A minibinder against a BolA family transcriptional regulator

The starting design was an 86-residue minibinder that lay with its fourth strand alongside a strand of its target, a BolA family transcriptional regulator. All structures described here were predicted and all binding outcomes inferred from them, with nothing measured.

Target sequence: MAGTVQQEMERLLTEAFTPTRLEVVNDSAKHSGHSGDDGSGESHFTVVIEAPAFADKSRLERQRMVNRALGDIPGERVHALAIQASAPTP

Starting binder sequence: QNLEKRDRVAERYTVGGKTYLAVLEKNPENPKLADLYVAQLKPGETEDSKDGVVVQMRLPLTELYKAEAKTGEAIAFLPFVEKKLQ

Computed backbone of the complex, before any changes:
């Protein structure tokens, strides 16, 4: 039941980071009728991602890294992203 | 803050006894867009903290200028943002 945006996000993040953990959760139904709801059913997401590339990065820098990997999806396809990014313990 | 003259602005604000850091950055690939990042700051934390959820929105700079001029604050609290920052 994953939509096209969710599948593309999963593909891009896997390609960019080879994560040890990846969950992409569609939160759009919780925000129906709110700002940024475009009726697509794919406007709000939560991403949980664990990858070695995040080691020694602040949470803001980790967010920027994910944002870059997602290309045009933030803003064009997805209104809001909540990201929990971590590095695996050596 | 004056995003027209800077590439990045950061502000702290408090709602309901919780402190948040809001960072607005111009998008390097599209200068008419900005990325808004919001994270809760627990006591002693800074923007360099590694832990915690960050919520992001990408918005036209014109919408951010309008909101800042109207409220004096760059961030509107959306249910999604507050829920994810708790």
């Amino acid at each position: 039941m994953a939509g096209t945006v969710q599948q593309e996000m999963e593909r891009l993040l896997t390609e960019a980071f080879t994560p040890t953990r990846l969950e992409v959760v569609n939160d759009s139904a919780k925000h129906s009728g709110h700002s940024g709801d475009d009726g697509s059913g794919e406007s709000h997401f939560t991403v949980v991602i664990e990858a070695p590339a995040f080691a020694d990065k602040s949470r803001l820098e980790r967010q920027r890294m994910v944002n870059r990997a997602l290309g045009d999806i933030p803003g064009e396809r997805v209104h809001a992203l909540a990201i929990q990014a971590s590095a695996p313990t050596p | 803050q004056n995003l027209e003259k800077r590439d990045r602005v950061a502000e702290r604000y408090t709602v309901g006894g919780k402190t948040y850091l809001a960072v607005l950055e111009k998008n390097p690939e599209n200068p008419k867009l900005a990325d808004l990042y919001v994270a809760q700051l627990k006591p002693g934390e800074t923007e360099d903290s590694k832990d915690g959820v960050v919520v992001q929105m990408r918005l036209p700079l014109t919408e951010l200028y309008k909101a800042e001029a109207k409220t004096g604050e760059a961030i509107a609290f959306l249910p999604f943002v507050e829920k994810k920052l708790q």

Binder V54 and Q56 paired through backbone hydrogen bonds with target I83 and L81. On one side, a binder loop carrying E45, S49, K50 and D51 met target D56, R59 and R62, while binder Y37 rested against target L60, Q63 and R64. On the other, the binder's helix laid F80 over the target's sheet, and binder K84 reached target D27. Each mutant was compared with the baseline, meaning the best design up to that point.

On the matter of K84→Y, in the binder's helix, predicted binding was essentially unaffected. The lysine had formed a salt bridge with target D27, hydrogen-bonded to T46 and touched A82. The tyrosine instead lay against target H31, H44 and A80, and binder F80 lost its own contact with A80. The ring's new packing may have made up for the lost polar bonds. The edit was not kept.

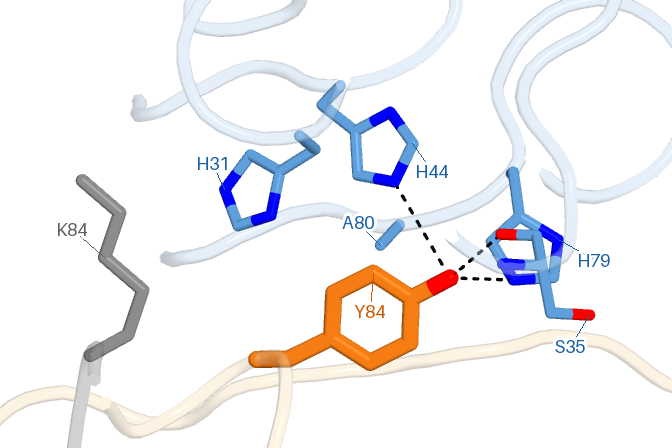
K84→Y near target H31, H44 and A80, with the old binder laid onto the new pose, the old side chain gray, the new one orange and target residues blue. Here and below, any dashes link polar atoms that lie close in one sampled model; the discussion ignores those that don't recur across predictions.

Relative to the baseline, the K50→Y mutant was predicted to bind far worse. This loop lysine had rested against target D56 in a salt bridge and made a backbone hydrogen bond with target R62. The mutant could not be placed reliably, so its contacts were unknown. Losing the charge pair and forcing a bulky ring into the loop could both have contributed.

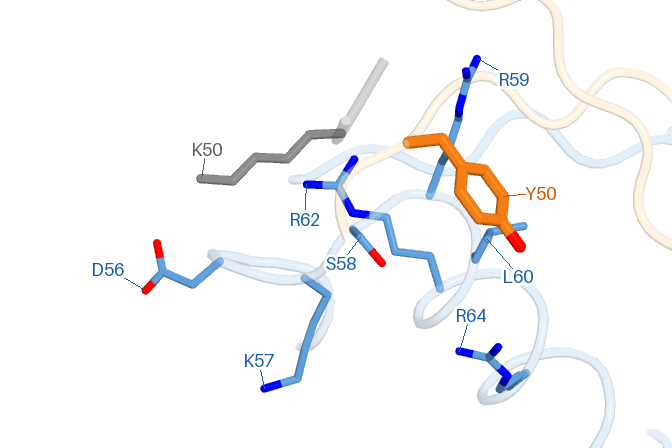
K50→Y, laid onto the earlier design's pose, near target D56, R59 and R62.

Following V54→N, in the binder's fourth strand, the modelled complex was far less stable. Valine had nestled against target R59, L60 and Q63 while its backbone paired with target I83, and no dependable arrangement emerged with asparagine. Valine favors strands and tolerates burial, whereas an amide needs hydrogen-bond partners, so the edit probably harmed both packing and strand pairing.

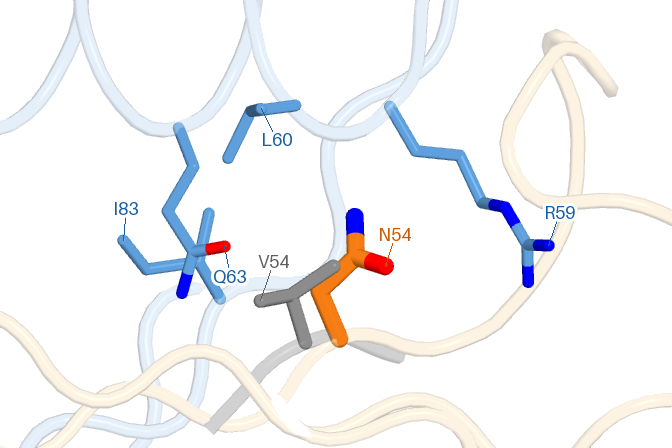
V54→N among target R59, L60, Q63 and I83.

With G52→E in place in the binder's loop, computed binding was far weaker than for the baseline. The glycine had only grazed target R59 and I83, and the mutant's position on the target was uncertain. Such light contacts did not explain the loss, though the loop may have needed glycine's small size or its unusual backbone angles.

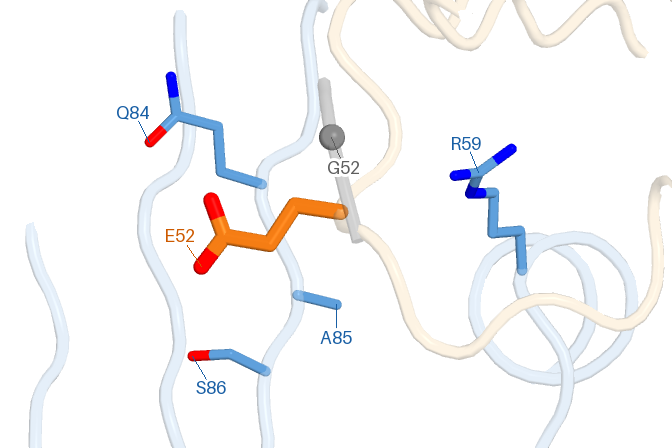
G52→E near target R59, Q84, A85 and S86.

Our calculations indicated that Q40→L, in the binder's third strand, was neutral toward complex formation. Both residues made a backbone hydrogen bond with target R59, which suggested that the glutamine's amide added little. The starting design remained the baseline.

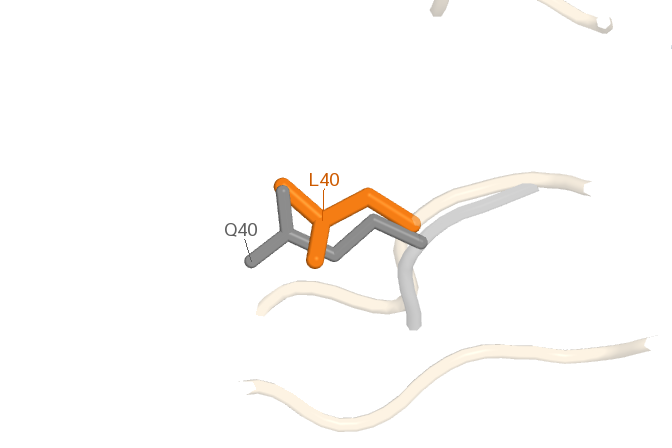
Q40→L, with no target residue close enough to be drawn.

For L59→A, in the binder's fourth strand, predicted binding was little changed. Leucine had just brushed target H79, and alanine made no lasting contact. Binder M57 lost its contact with target A80 and binder R58 its hydrogen bond to target P74, while binder K84 gained packing against target T46. The leucine seemed peripheral, and the edit was not retained.

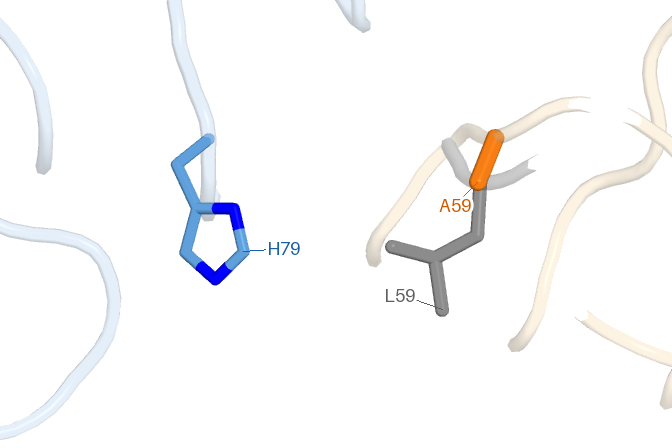
L59→A beside target H79.

Compared with the baseline, the K50→S mutant was expected to bind worse. Serine preserved the loop's backbone hydrogen bond with target R62 but gave up the packing and salt bridge with target D56. Elsewhere, binder V53 gained a contact with target Q84, and binder K84 lost one with target A82. Since both serine and tyrosine fared poorly here, the charge pair probably mattered, with tyrosine's bulk perhaps an added penalty.

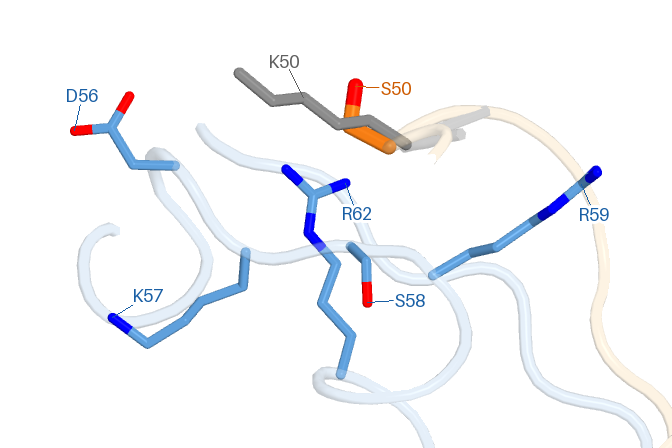
K50→S near target D56, R59 and R62.

After E45→L, in the same binder loop, the complex was predicted to be much less stable. The glutamate had formed a salt bridge with target R59, and the mutant found no convincing placement. Leucine cannot balance an arginine's charge, which may have been especially costly where so many binder residues gathered around that arginine.

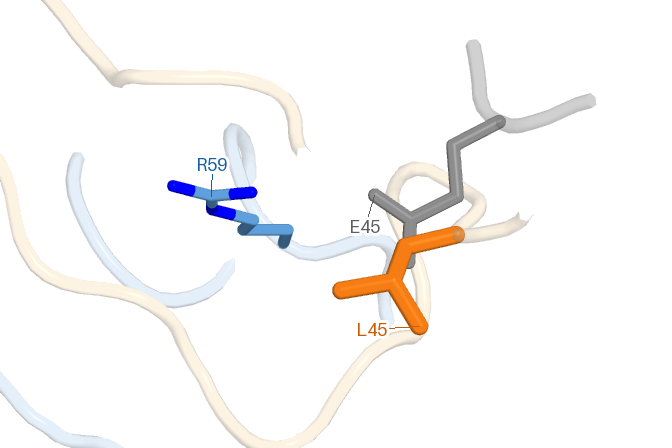
E45→L beside target R59.

With Q40→R in place, predicted binding was stronger than for the baseline. This third-strand position kept its backbone hydrogen bond with target R59 and acquired no new partner, so the contacts did not explain the gain. Because leucine had been neutral, something particular to arginine seemed responsible, perhaps an attraction to the binder's own acidic loop. The edit was carried forward into a new baseline.

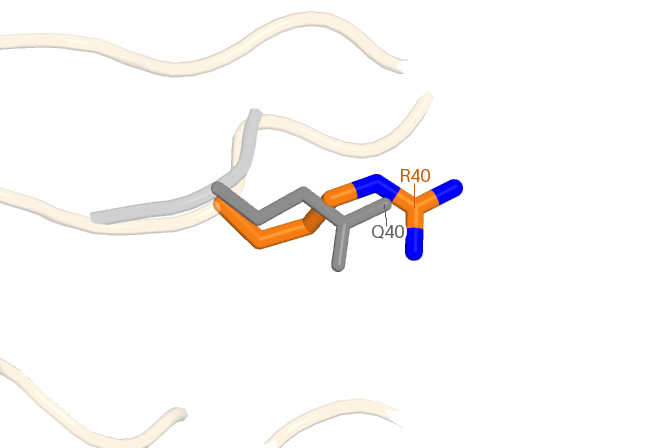
Q40→R, with no target residue near enough to be shown.

Relative to that baseline, the V53→K mutant was computed to bind worse. Valine and lysine both lay against target Q84, leaving no clear cause in the contacts. The position sat where the binder's loop entered the fourth strand, and a branched valine may have held that junction better than a flexible lysine.

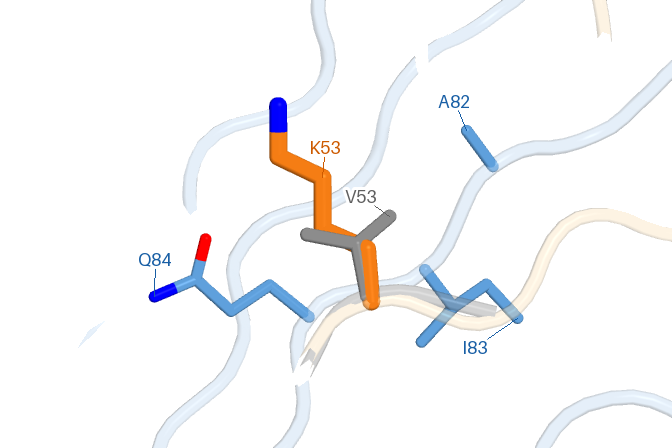
V53→K near target A82, I83 and Q84.

Following D51→N, in the binder's loop, the modelled complex was about equally stable. The backbone hydrogen bond with target R59 survived, and the negative charge appeared dispensable despite the target arginines nearby. The baseline kept its aspartate.

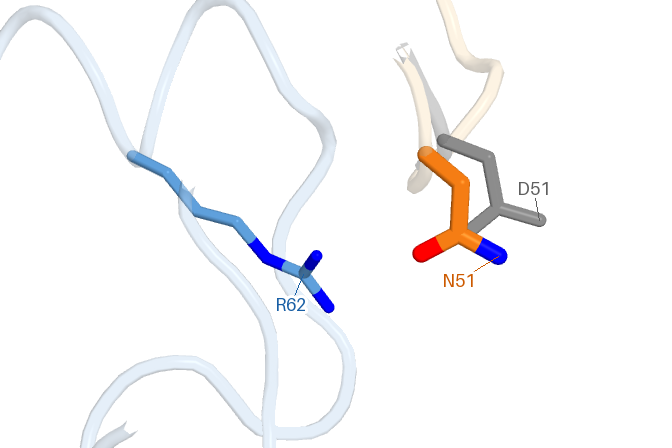
D51→N near target R62.

With P79→A in the binder's helix, expected binding was about the same as for the baseline. Neither residue touched the target consistently, although binder M57 lost contact with target A80. Alanine usually suits a helix better than proline, but no benefit showed, and the edit was set aside.

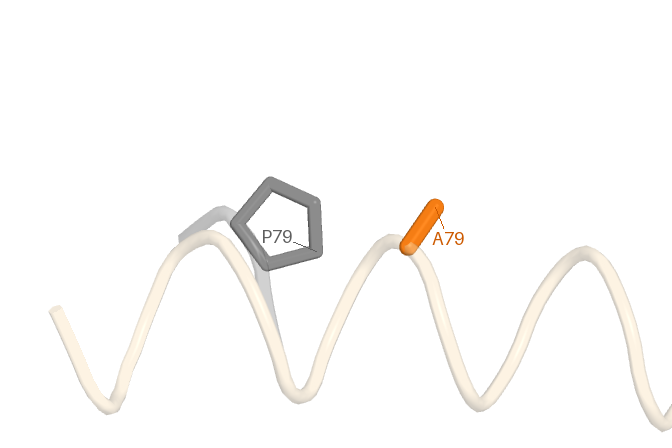
P79→A, with the old binder laid onto the new pose and no target residue close enough to be drawn.

Our calculations indicated that G72→K, also in the binder's helix, strongly favored complex formation. Neither glycine nor lysine held a contact with the target, but the interface changed elsewhere. Farther along the helix, binder F77 gained packing against target A82 and binder F80 against target K30. Binder Y37 also settled against target R64, while binder Q56 lost a hydrogen bond to target Q63 and packing against L81. The benefit was therefore probably indirect: glycine tends to destabilize helices, and lysine may have firmed this one and seated it better. The edit joined Q40→R in the baseline.

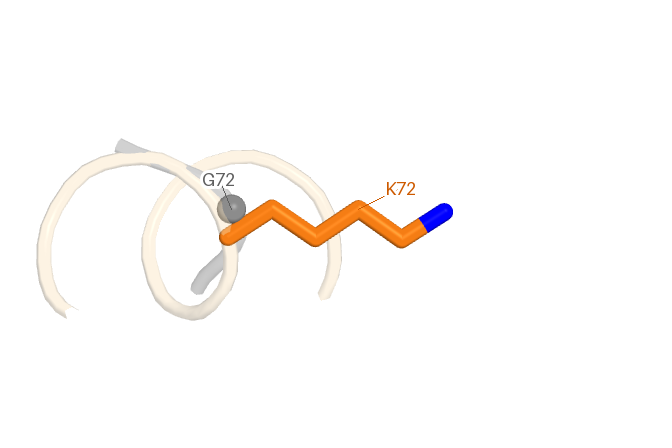
G72→K, with no target residue near enough to be shown.

As for E29→I, in a binder loop, predicted binding was largely unaffected. The glutamate's salt bridge with target R68 disappeared, and isoleucine found no regular partner. Binder S49 gained a hydrogen bond to target R59, and binder F80 a contact with target H31. Either these compensated or the bridge had been worth little, as exposed ones often are. The baseline stood.

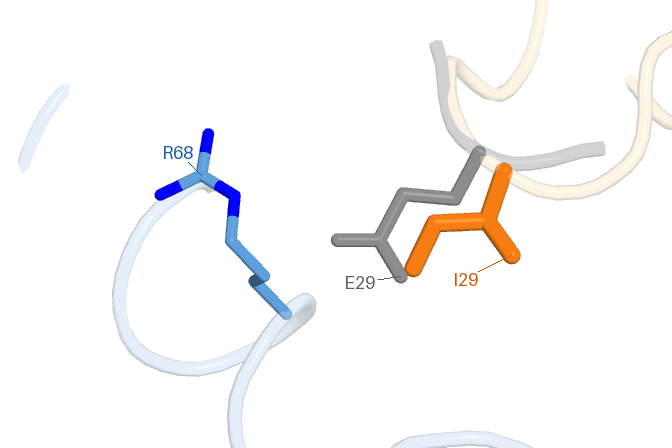
E29→I beside target R68.

Against the baseline, the K84→H mutant was predicted to bind far worse. Histidine touched target T46 and A82 but lacked the lysine's salt bridge with D27 and hydrogen bond to T46. In the same helix, binder K70 and E73 both let go of target H79, and binder M57 separately lost target A80. New contacts from binder V53 and Q56 apparently did not compensate. Tyrosine had shed the same polar bonds without penalty, so their loss was not a complete explanation. Its packing against target H31, H44 and A80 may have made the difference, or the lysine may have mattered more in this later baseline.

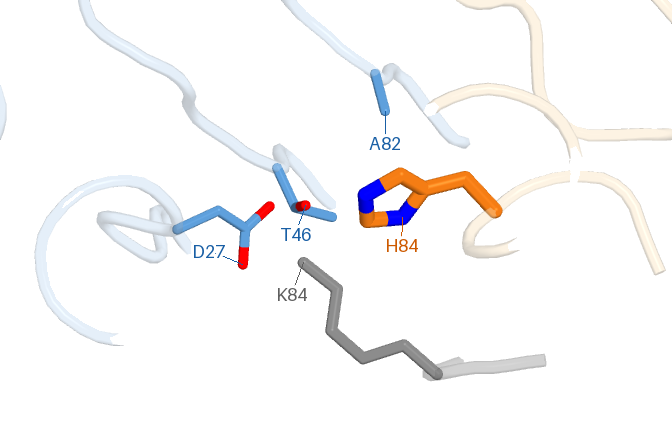
K84→H near target D27, T46 and A82, with the old binder laid onto the new pose.

Following E73→H, in the binder's helix, the computed complex was far less stable. Glutamate had hydrogen-bonded to target H79, whereas histidine made no persistent contact. Binder K70 also lost target H79, and binder M57 lost target A80, although binder Q56 rearranged its contacts and binder F80 gained target H44. The resemblance to K84→H suggested that the hold on target H79 helped to anchor the helix.

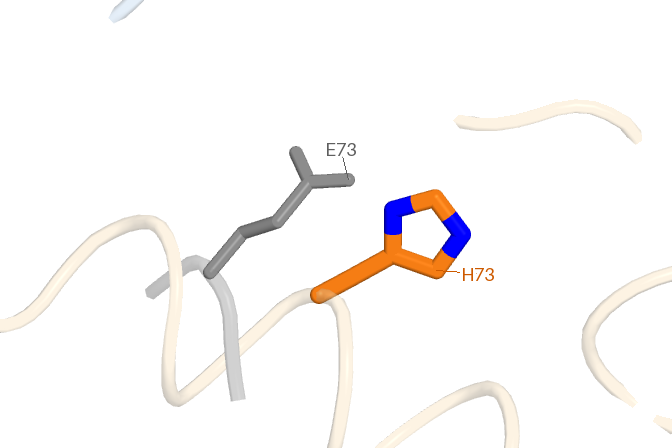
E73→H, with the old binder laid onto the new pose and no target residue close enough to be drawn.

With D51→Y in place, modelled binding was about as strong as for the baseline. The loop's backbone hydrogen bond with target R59 again persisted, and binder F80 gained a contact with target H31. Aspartate, asparagine and tyrosine thus served alike, as would be expected of a position acting through its backbone. The edit was not adopted.

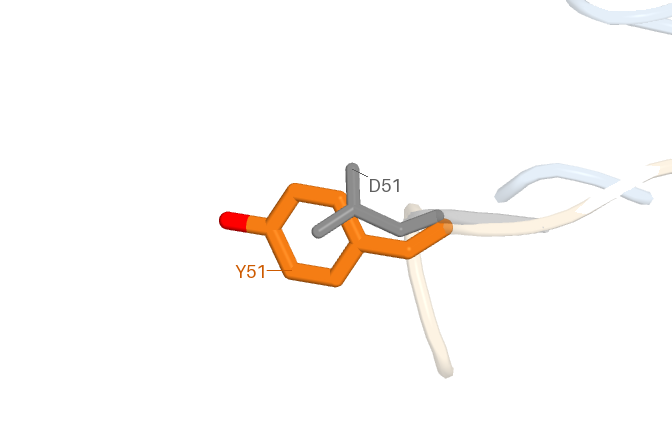
D51→Y, with no target residue near enough to be shown.

Our calculations indicated that Q56→F, in the binder's fourth strand, neither favored nor disfavored complex formation. The backbone pairing with target L81 remained, and the ring extended the packing from target Q63 to N67 and P74. However, binder Y37 lost its hydrogen bond to target N67, and binder R58 lost one to the backbone of target G71. Gains and losses may have cancelled, and glutamine was retained.

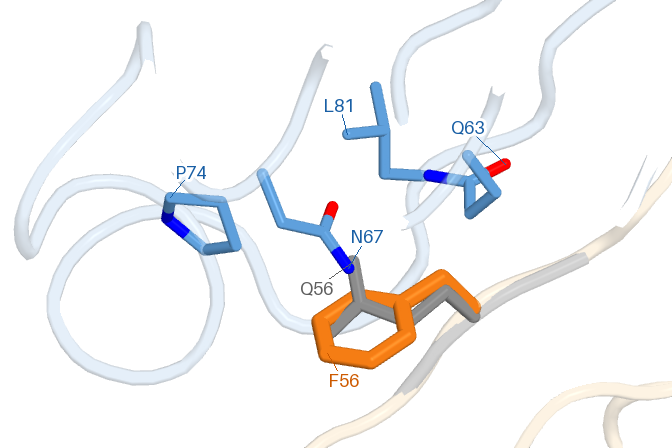
Q56→F among target Q63, N67, P74 and L81.

On the matter of Q56→Y, predicted binding was essentially unchanged. Tyrosine made the same contacts as phenylalanine, while binder S49 gained a hydrogen bond to target R59 and binder M57 lost its contact with target H79. Neither ring displaced the baseline, which suggested that the shared backbone pairing counted for more than extra side-chain surface.

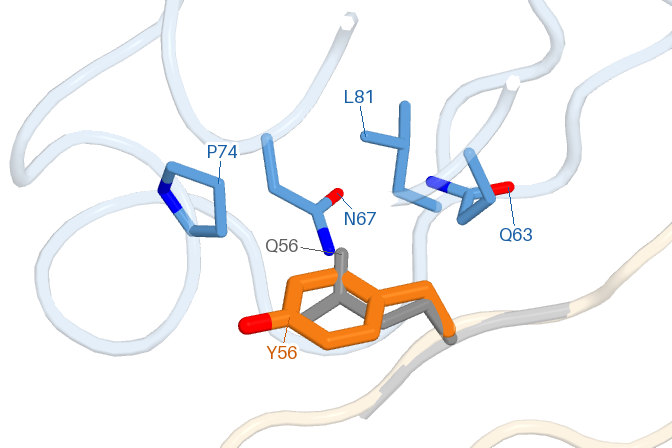
Q56→Y among target Q63, N67, P74 and L81.

The best design overall carried Q40→R and G72→K. It was predicted to bind far better than the starting design, and its interface was modelled with confidence.

Final binder sequence: QNLEKRDRVAERYTVGGKTYLAVLEKNPENPKLADLYVARLKPGETEDSKDGVVVQMRLPLTELYKAEAKTKEAIAFLPFVEKKLQ

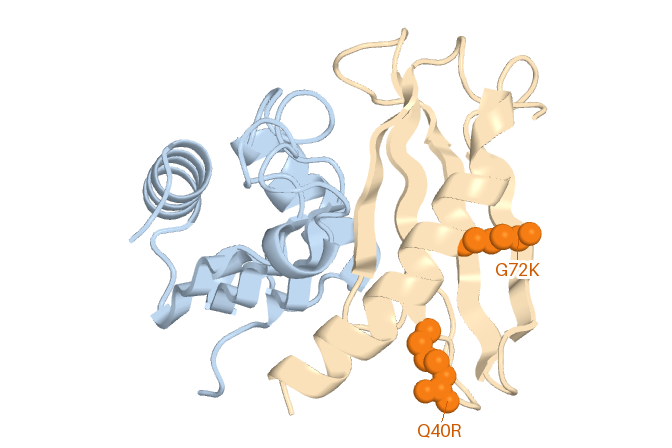
The whole final complex, with the target pale blue, the binder pale orange and the side chains from Q40→R and G72→K as orange spheres.

Taken together, the predictions favored a binder whose strand paired with target I83 and L81, with a compact hydrophobic valine at binder position 54 and either glutamine or an aromatic ring at 56. In the preceding loop they favored complementary charges, with acidic E45 facing target R59 and basic K50 facing target D56, along with glycine at 52 and valine at 53. In the helix they favored E73 as a hydrogen-bond partner for target H79 and K84 for target D27 and T46, while binder F77, F80, V81 and L85 supplied hydrophobic packing on and around the target's sheet. They also favored arginine at binder position 40 and lysine at 72, both probably for indirect reasons.

Binder positions 29, 51, 59 and 79 tolerated the replacements tried. The changes to avoid, by these predictions, were removing the charge at 45 or 50, placing a polar side chain at 54, introducing glutamate at 52 or lysine at 53, and substituting histidine at 73 or 84.